The target is the bacterial glycine cleavage system H protein.

Target sequence: MEYEGYVFPDDLKYEKNHFWAKMEGDLVVTGATEFISKQAGEITFVDLPEEGDDASQGKPYGSIESGKWVGRIYAVVSGEIVEVNSLLEDEPEKMNESPYGEAWICKIRPSNLEEEMKALMDPNDAFKDFIKEEIRKIEEQKK

Starting minibinder: PRREYRELRNLFIDYLEERQRRRNEDTSSSLIYLNDSTKYLFELFVEFRDNGDNFEEIYEEFIEAIQ

Backbone model:
């Protein structure tokens, strides 16, 4: 799906802080959507969560920095972090280049998968309305 | 000093989020814009992260700036 110049793959789930979720076997893979990387511009630093730590759905566990923007990384589901993408420590700009591919953030072994995946958004018409409002909020910050 | 960086980063982002709520409740967002003054504060802790110097002075400057 594409809306307002942003691509949101149809096979992913999304949460309100602009992170995506994808099933990979028994694990949930997560990363930042194109909304983050296109708004932030060139991403210069990513503070990744750590393997072995617990994630809680909707709670922050990392950060993203660019020249004029800063933000937190939010967990899409609760569980144990089993793998982190250390590429982002050396090449944070991969989030700009390949947000849905090479720039995945971490993989989570979910502790409450069925319920928490239901709470995520599908890239439908209601999601477009959500993105429209998020664009308005971002533009108001610059004033 | 990864731990100290994370402490300052969290303090800074908490400040920015509270500043947004005080000024424009409807503009809260997961991405927060850095204006000239907040950009200056951000650059101070980036310098600390990259060089590891002067954590206490930078911390005190943040505390003063966010009051």
């Amino acid at each position: 799906m594409e809306y307002e110049g942003y691509v949101f793959p149809d096979d992913l789930k999304y949460e309100k802080n602009h992170f995506w979720a994808k099933m990979e076997g028994d694990l949930v893979v997560t990363g930042a959507t194109e909304f983050i990387s296109k708004q932030a511009g060139e991403i210069t630093f990513v503070d990744l969560p750590e393997e072995g730590d617990d994630a809680s759905q909707g709670k922050p566990y990392g950060s993203i920095e660019s020249g004029k923007w800063v933000g937190r990384i939010y967990a899409v589901v609760s569980g144990e972090i089993v793998e982190v993408n250390s590429l982002l420590e050396d090449e944070p700009e991969k989030m700009n280049e390949s947000p849905y591919g090479e720039a995945w953030i971490c993989k989570i072994r979910p502790s409450n998968l069925e319920e928490e995946m239901k709470a995520l958004m599908d890239p439908n018409d209601a999601f477009k309305d959500f993105i429209k409002e998020e664009i308005r909020k971002i533009e108001e910050q610059k004033k | 000093p990864r731990r100290e960086y994370r402490e300052l980063r969290n303090l800074f982002i908490d400040y920015l989020e509270e500043r947004q709520r005080r000024r424009n409740e409807d503009t809260s967002s997961s991405l927060i814009y850095l204006n000239d003054s907040t950009k200056y504060l951000f650059e101070l802790f980036v310098e600390f992260r990259d060089n590891g110097d002067n954590f206490e002075e930078i911390y005190e400057e943040f505390i003063e700036a966010i009051q």

All structures here are models, and every effect on binding is a computed estimate that no experiment has tested.

## Candidate 1: positions 20 and 32

With Q20L and I32L, predicted binding is improved over the starting design. Binder Gln20, in helix 1, hydrogen-bonds to target Gln141, whereas Leu20 rests against it. In the binder's strand, Leu32 keeps the backbone hydrogen bond that Ile32 makes with target Val70. Binder Arg23 also gains hydrogen bonds to the backbone of target Glu140, Gln141 and Lys143. Better seating against this end of the target may explain the gain, though neither mutation can be credited alone. This candidate becomes the template, the best design so far and the basis for further mutations.

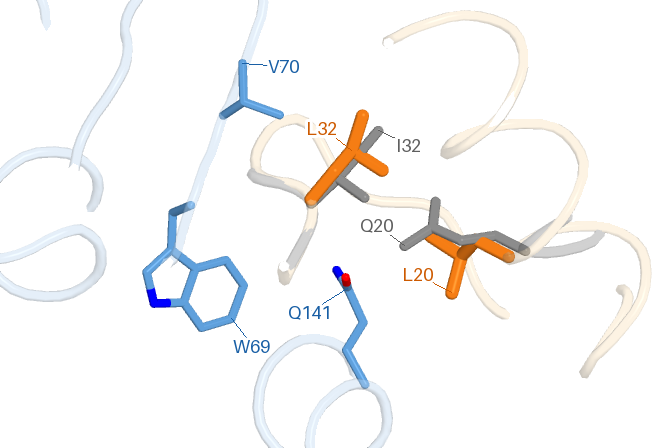
I32L and Q20L near target Trp69, Val70 and Gln141, with old side chains in gray, new ones in orange and target residues in blue. Dashes in these pictures mark polar contacts in a single prediction; a bond that most other predictions lack is treated as absent in the text.

## Candidate 2: positions 10, 32 and 39

The combination N10W, L32T and K39H is computed to be strongly unfavorable. In helix 1, Trp10 trades a hydrogen bond to target Arg72 for contact with Pro60, Tyr61, Gly62 and Arg72. Binder Thr32 and His39 preserve their hydrogen bonds to the target backbone, but binder Arg2 loses its salt bridge to target Glu50. The bulky indole may displace the helix, so touching more surface need not help.

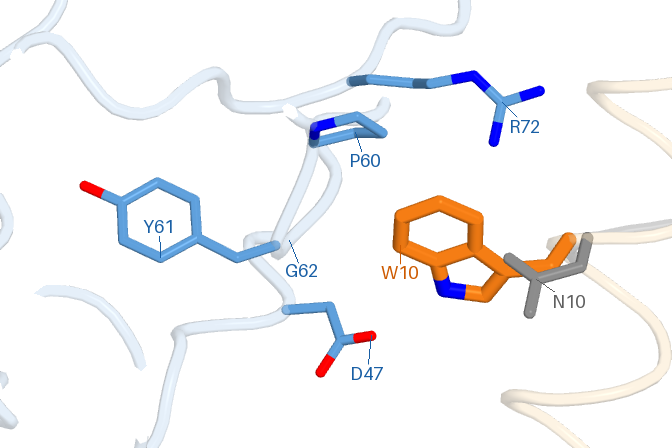
N10W beside target Pro60, Tyr61, Gly62 and Arg72.

## Candidate 3: positions 5, 17 and 34

Y5W, E17Q and L34Q make the modelled interaction much weaker, with no reliable bound arrangement. In the template, binder Tyr5 lies against target Phe45 and Asp47 and hydrogen-bonds to Glu65. Binder Glu17 pairs with target Arg72, and binder Leu34 covers target Lys68 and Trp69. Removing a hydroxyl, a charge and a hydrophobic side chain could undermine separate anchors, but the new contacts are unknown.

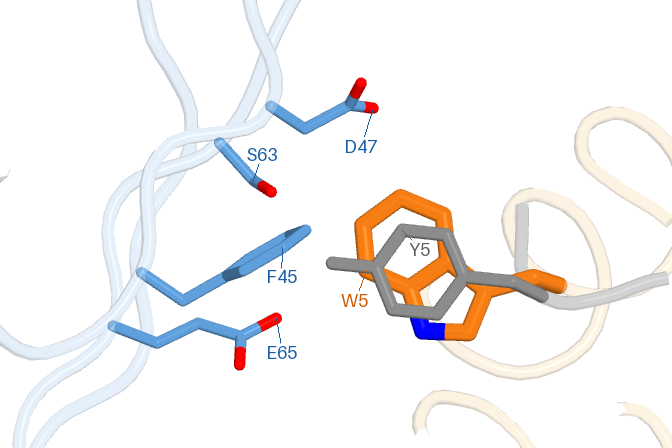
Y5W with target Phe45, Asp47, Ser63 and Glu65.

## Candidate 4: positions 6, 28 and 31

Predicted binding is sharply reduced by R6I, S28V and L31I. Binder Arg6 forms salt bridges with target Asp47 and Glu50, while Ile6 only grazes Asp47. Loop residue Val28 still bonds to target Lys137 through its backbone. Ile31 reaches more of the target pocket around Ile36 and Trp69, yet neighboring binder Leu32 loses its backbone bond to target Val70. Both the missing charge and a strand disturbed by beta branching are plausible causes.

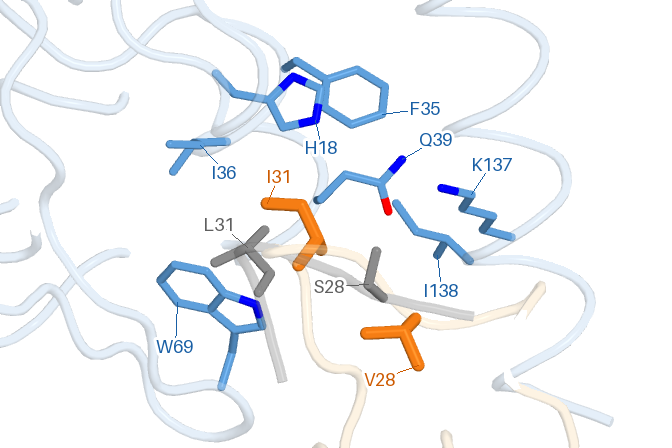
L31I and S28V among target His18, Ile36, Trp69, Lys137 and Ile138.

## Candidate 5: positions 13, 23 and 33

For I13M, R23Y and Y33N, predicted binding is weaker. Met13 retains the helix 1 contacts with target Val70 and Arg72 and adds Gly71. Tyr23, however, makes no lasting contact where arginine donates hydrogen bonds to the target backbone. In the strand, the small Asn33 still touches target Trp69 and Gln141 but lets go of Lys68 and Lys142. The losses at binder positions 23 and 33 probably outweigh anything methionine adds.

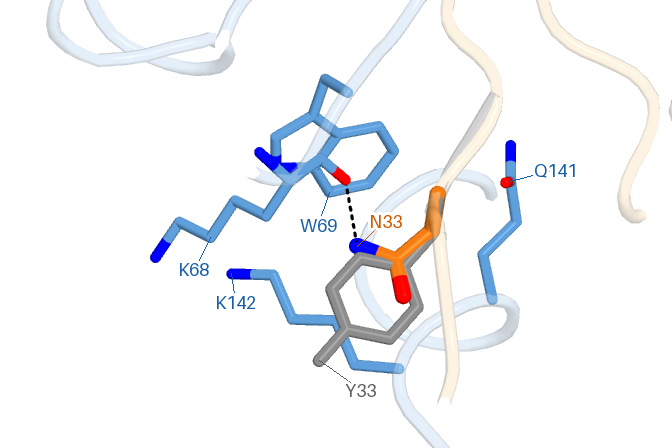
Y33N with target Lys68, Trp69, Gln141 and Lys142.

## Candidate 6: positions 42, 45 and 49

F42N, F45R and R49E are computed to be highly unfavorable, and the binder's placement becomes uncertain. All lie in helix 2. In the template, binder Phe42 and Phe45 lean on target Glu65, while binder Arg49 pairs with that glutamate and touches the target's own Phe45. Reversing the charge could repel Glu65, and losing the aromatic rings might loosen the binder's fold, but neither idea can be checked without a dependable model.

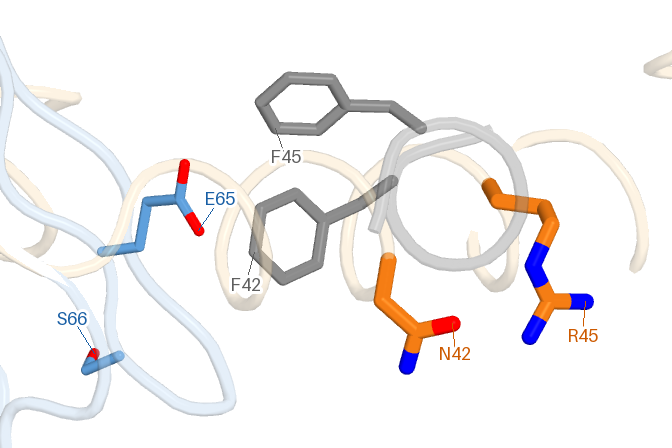
F42N and F45R near target Glu65 and Ser66, with the variant laid onto the template's pose.

## Candidate 7: positions 33, 42 and 64

The modelled interaction gets weaker with Y33L, F42R and E64A. Binder Leu33 touches the same target residues as tyrosine, though with less surface to offer, and adjacent Leu34 slips off target Trp69. Binder Arg42 exchanges packing against target Glu65 for hydrogen bonds to the backbone of Ser66 and Gly67. Position 64, in helix 3, stays away from the target. The new polar contacts apparently fail to compensate for the lost rings.

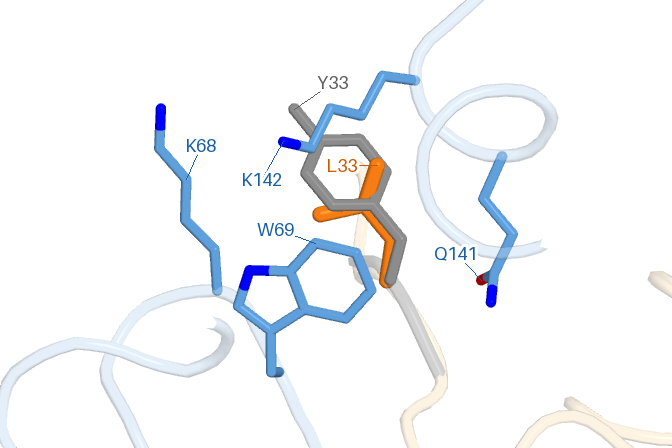
Y33L beside target Lys68, Trp69, Gln141 and Lys142.

## Candidate 8: positions 29 and 31

S29V and L31D leave predicted binding far weaker. In the binder loop, Val29 gives up a hydrogen bond to target Gln141 and lies against Trp69 and Tyr74 instead. Binder Asp31 keeps its backbone bond to Gln141 but abandons leucine's contacts with target Ile36 and Trp69. A carboxylate is costly to strip of water and ill suited to this hydrophobic pocket, making L31D the likelier cause.

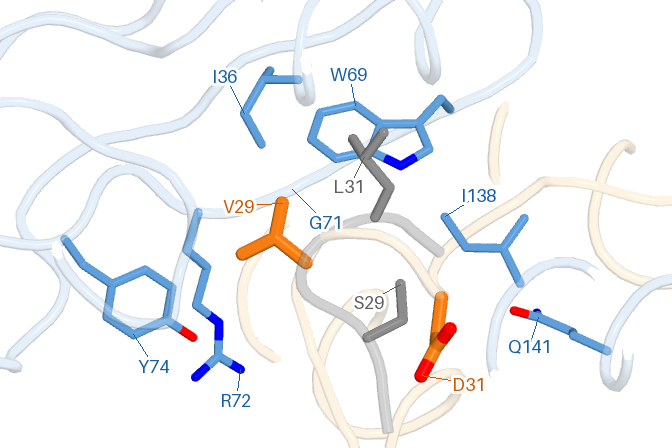
L31D and S29V near target Ile36, Trp69, Tyr74 and Gln141, with the old binder laid onto the new pose.

## Candidate 9: positions 9, 28 and 32

With R9N, S28V and L32G, predicted binding is greatly reduced. Binder Asn9 still hydrogen-bonds to target Ser63 but loses arginine's packing there and its salt bridge to Asp47. Val28 hardly reaches target Lys137, to which serine hydrogen-bonds. Gly32 maintains the backbone bond to target Val70, although glycine's flexibility generally makes a strand costlier to order. Each mutation could contribute.

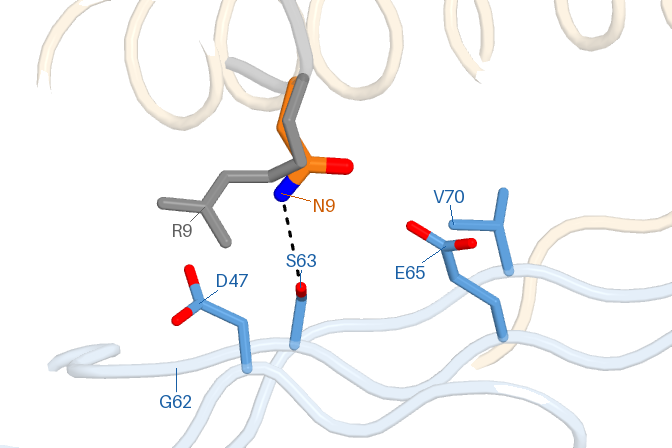
R9N with target Asp47, Ser63, Glu65 and Val70.

## Candidate 10: positions 6, 9 and 49

Introducing R6Q, R9Q and R49Y makes the modelled interaction much weaker. Binder Gln6 and Gln9 cannot replace the salt bridges to target Asp47 and Glu50, although Gln9 still bonds to Ser63. Binder Tyr49 remains against target Phe45 but loses the ionic pairing with Glu65. Binder Arg2 picks up Asp47, yet this acidic patch seems to need more positive charge than remains.

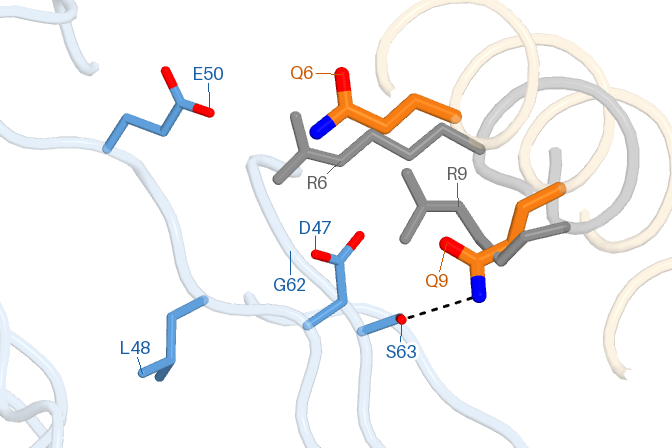
R6Q and R9Q facing target Asp47, Glu50 and Ser63.

## Candidate 11: positions 13 and 16

The pair I13H and L16K is computed to be very unfavorable. Binder His13 keeps isoleucine's contacts with target Val70 and Arg72, adds Gly71 and hydrogen-bonds to Arg72. Lys16 loses leucine's faint contact with Val70. Elsewhere, the salt bridges from binder Glu17 to target Arg72 and from binder Arg6 to target Glu50 disappear. Polar groups on this nonpolar stretch of helix 1 may unsettle its fit.

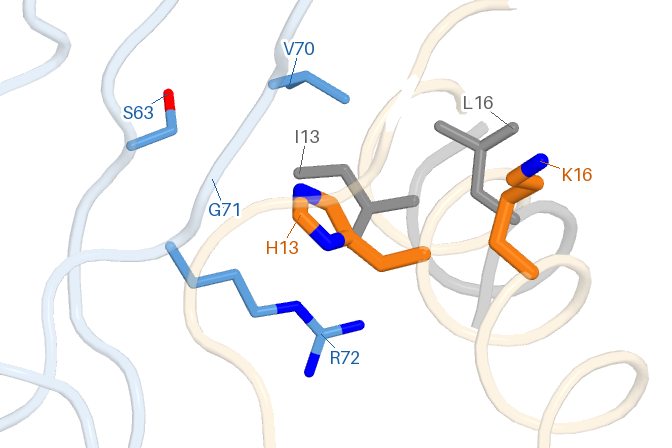
I13H and L16K near target Val70, Gly71 and Arg72.

## Candidate 12: positions 13 and 33

Predicted binding is far weaker for I13G and Y33F, and no trustworthy pose emerges. Glycine removes the side chain that covers target Val70 and Arg72 in the template, and it tends to destabilize helices. Phenylalanine retains the ring that lies by target Trp69 and removes only a hydroxyl. Chemistry points toward I13G, but the mutations are not tested separately.

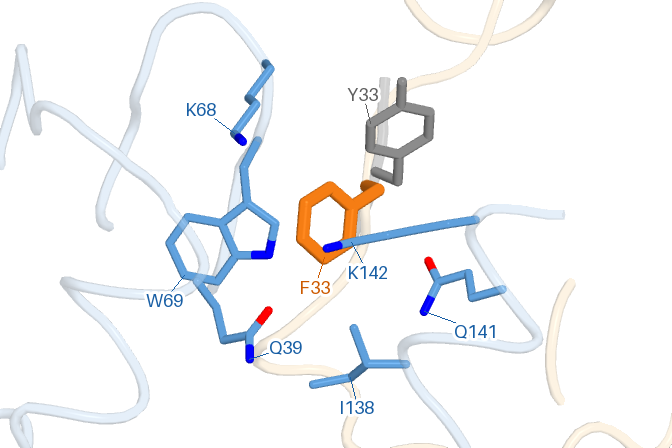
Y33F among target Lys68, Trp69, Gln141 and Lys142.

## Candidate 13: positions 17, 26 and 32

E17D, D26Y and L32I reduce predicted binding. Binder Asp17 has glutamate's charge but is apparently too short to maintain the salt bridge to target Arg72. Loop position 26 only brushes target Lys137 before and after. Ile32 restores the starting residue and keeps its backbone bond to target Val70, while binder Arg23 loses its bonds to target Glu140 and Gln141.

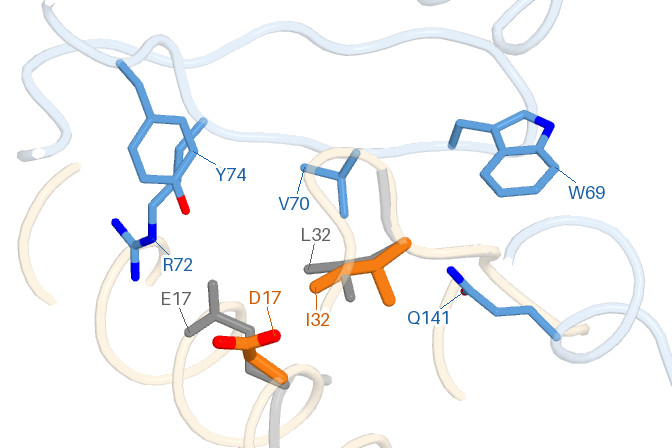
L32I and E17D with target Trp69, Val70 and Arg72.

## Candidate 14: positions 33 and 34

The modelled interaction gets considerably weaker with Y33E and L34M. Binder Glu33 makes only glancing contact with target Lys68, Trp69, Gln141 and Lys142, and forms no salt bridge despite the lysines. Met34 holds on to Lys68 but leaves Trp69, and binder Arg23 loses its hydrogen bonds to the target backbone. This site appears to value broad packing over an opposite charge.

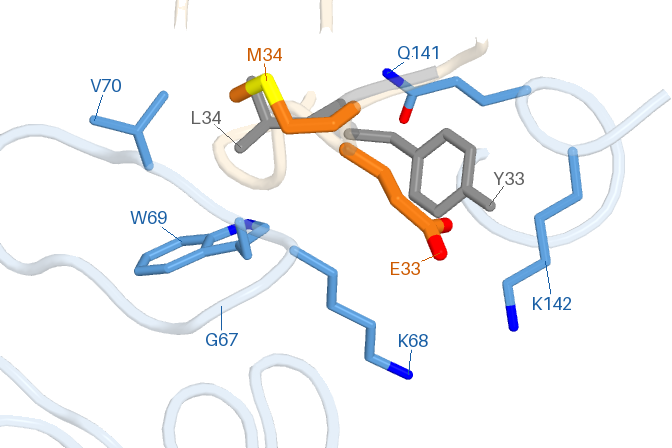
Y33E and L34M beside target Lys68, Trp69, Gln141 and Lys142.

## Candidate 15: positions 24, 30 and 35

With the loop mutations N24L, S30P and N35D, predicted binding is stronger. Binder Leu24 settles against target Glu140, where asparagine has no persistent contact. Pro30 gives up serine's hydrogen bond to target Asn17, but touches both Asn17 and His18 and gains a backbone hydrogen bond with Arg72. Binder position 35 remains out of contact. Proline may stiffen the approach to the strand while leucine adds buried surface, though their shares cannot be separated. This candidate becomes the template.

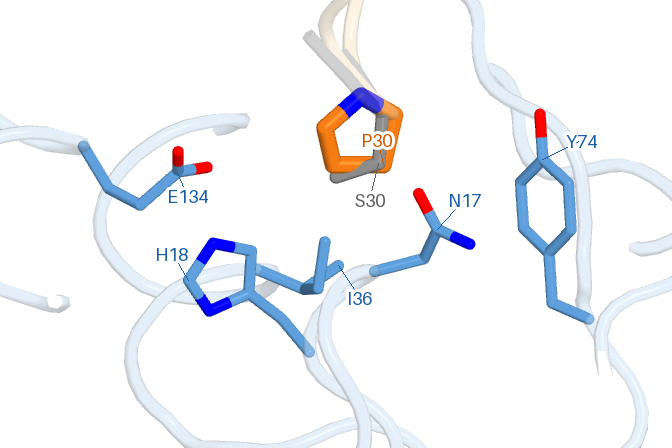
S30P near target Asn17, His18, Ile36 and Tyr74.

## Candidate 16: positions 1, 9 and 39

Against the new template, P1M, R9F and K39Q are computed to be unfavorable. Binder position 1 makes no lasting contact with either residue. Phe9 lies on target Ser63 and Val70, sacrificing the salt bridge to Asp47 and the hydrogen bond to Ser63. Binder Gln39 turns a marginal contact with target Gly67 into a hydrogen bond, but binder Pro30 loses its backbone bond to target Arg72. The gains seem too small to cover the losses.

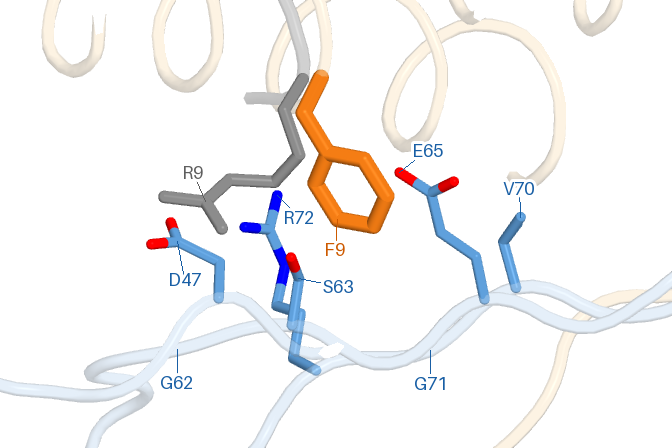
R9F with target Asp47, Ser63, Val70 and Arg72.

## Candidate 17: positions 20, 39 and 49

Predicted binding is reduced by L20V, K39R and R49K. Binder Val20 still touches target Gln141, although binder Arg23 no longer packs there. Lys49 preserves the contact with target Phe45 and the salt bridge to Glu65. Binder Arg39 brings its positive charge close to target Lys68. That repulsion and valine's smaller size could both matter, even though the substitutions look conservative.

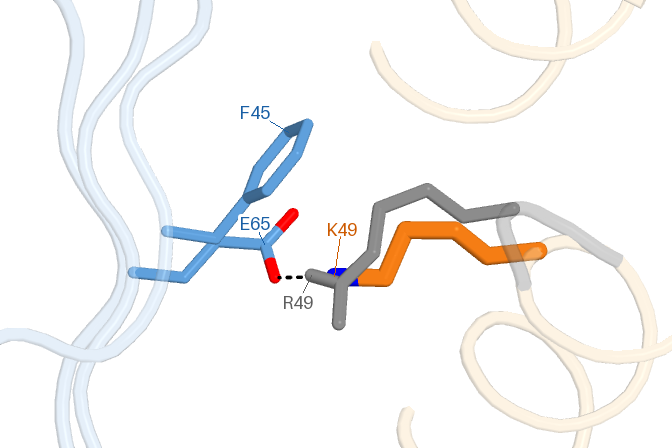
R49K beside target Phe45 and Glu65.

## Candidate 18: positions 9 and 45

R9F and F45I leave predicted binding essentially unchanged. Binder Phe9 again exchanges its polar contacts for packing on target Ser63 and Val70, and Ile45 loses contact with target Glu65. Binder Asp26 gains a salt bridge to target Lys137, perhaps offsetting these losses, though it also approaches the negative Glu133. Neither Arg9 nor the binder's Phe45 appears indispensable. The template stays as it is.

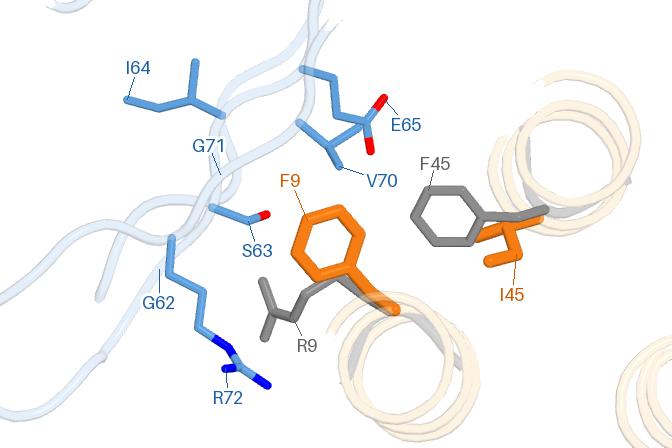
R9F and F45I near target Ser63, Glu65 and Val70.

## Candidate 19: positions 9 and 33

When R9F is combined with Y33L, the modelled interaction gets weaker. Binder Phe9 lies against target Ser63, Glu65 and Val70. Leu33 keeps tyrosine's partners, but binder Arg23 loses its bond to target Glu140. Because R9F is tolerated alongside F45I, and Y33L also appears in unfavorable candidate 7, suspicion falls on the loss of the tyrosine ring. The contacts at position 33 do not themselves explain the decline.

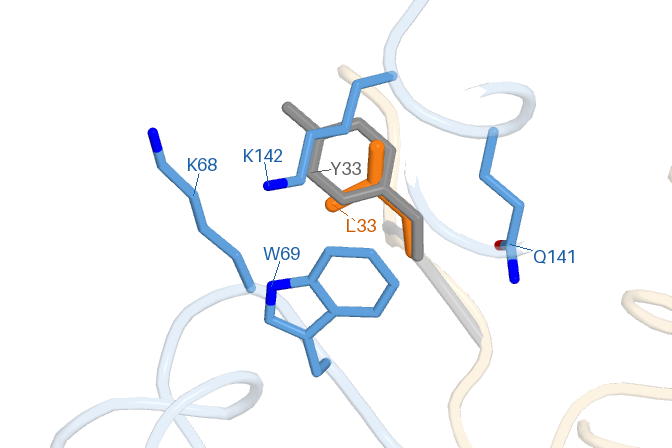
Y33L among target Lys68, Trp69, Gln141 and Lys142.

## The resulting design

Candidate 15 is the best overall. It carries Q20L, N24L, S30P, I32L and N35D, its interface is modelled with confidence, and its predicted binding is stronger than that of the starting design.

Final sequence: PRREYRELRNLFIDYLEERLRRRLEDTSSPLLYLDDSTKYLFELFVEFRDNGDNFEEIYEEFIEAIQ

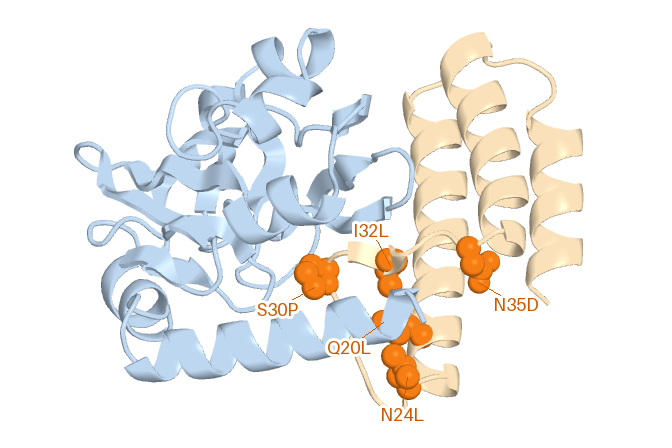
The final complex, with the target in pale blue, the binder in pale orange and side chains that differ from the start as orange spheres.

Since mutations are made in groups, preferences at individual positions remain inferences. The predictions favor a binder strand whose backbone pairs with target Lys68 and Val70, with leucine at 31 in the Ile36 and Trp69 pocket, leucine at 32, tyrosine at 33 and leucine at 34. Proline at 30 suits the entry to this strand. Near target Glu140 and Gln141, they favor leucines at binder positions 20 and 24, with Arg23 bonding to the target backbone.

Along helix 1, the models favor Tyr5 against target Phe45, and Arg2 and Arg6 facing the acidic patch of target Asp47 and Glu50. Binder position 9 takes arginine or, in some settings, phenylalanine. Binder Ile13 covers target Val70, while binder Asp14 and the longer Glu17 pair with target Arg72. In helix 2, an aromatic residue at 42 and a positive one at 49 suit target Glu65.

The predictions argue against acidic residues at binder positions 31 and 33, glycine at 13 or 32, polar replacements at 13 and 16, tryptophan at 10, and stripping away the positive charges that face the target's acidic patch.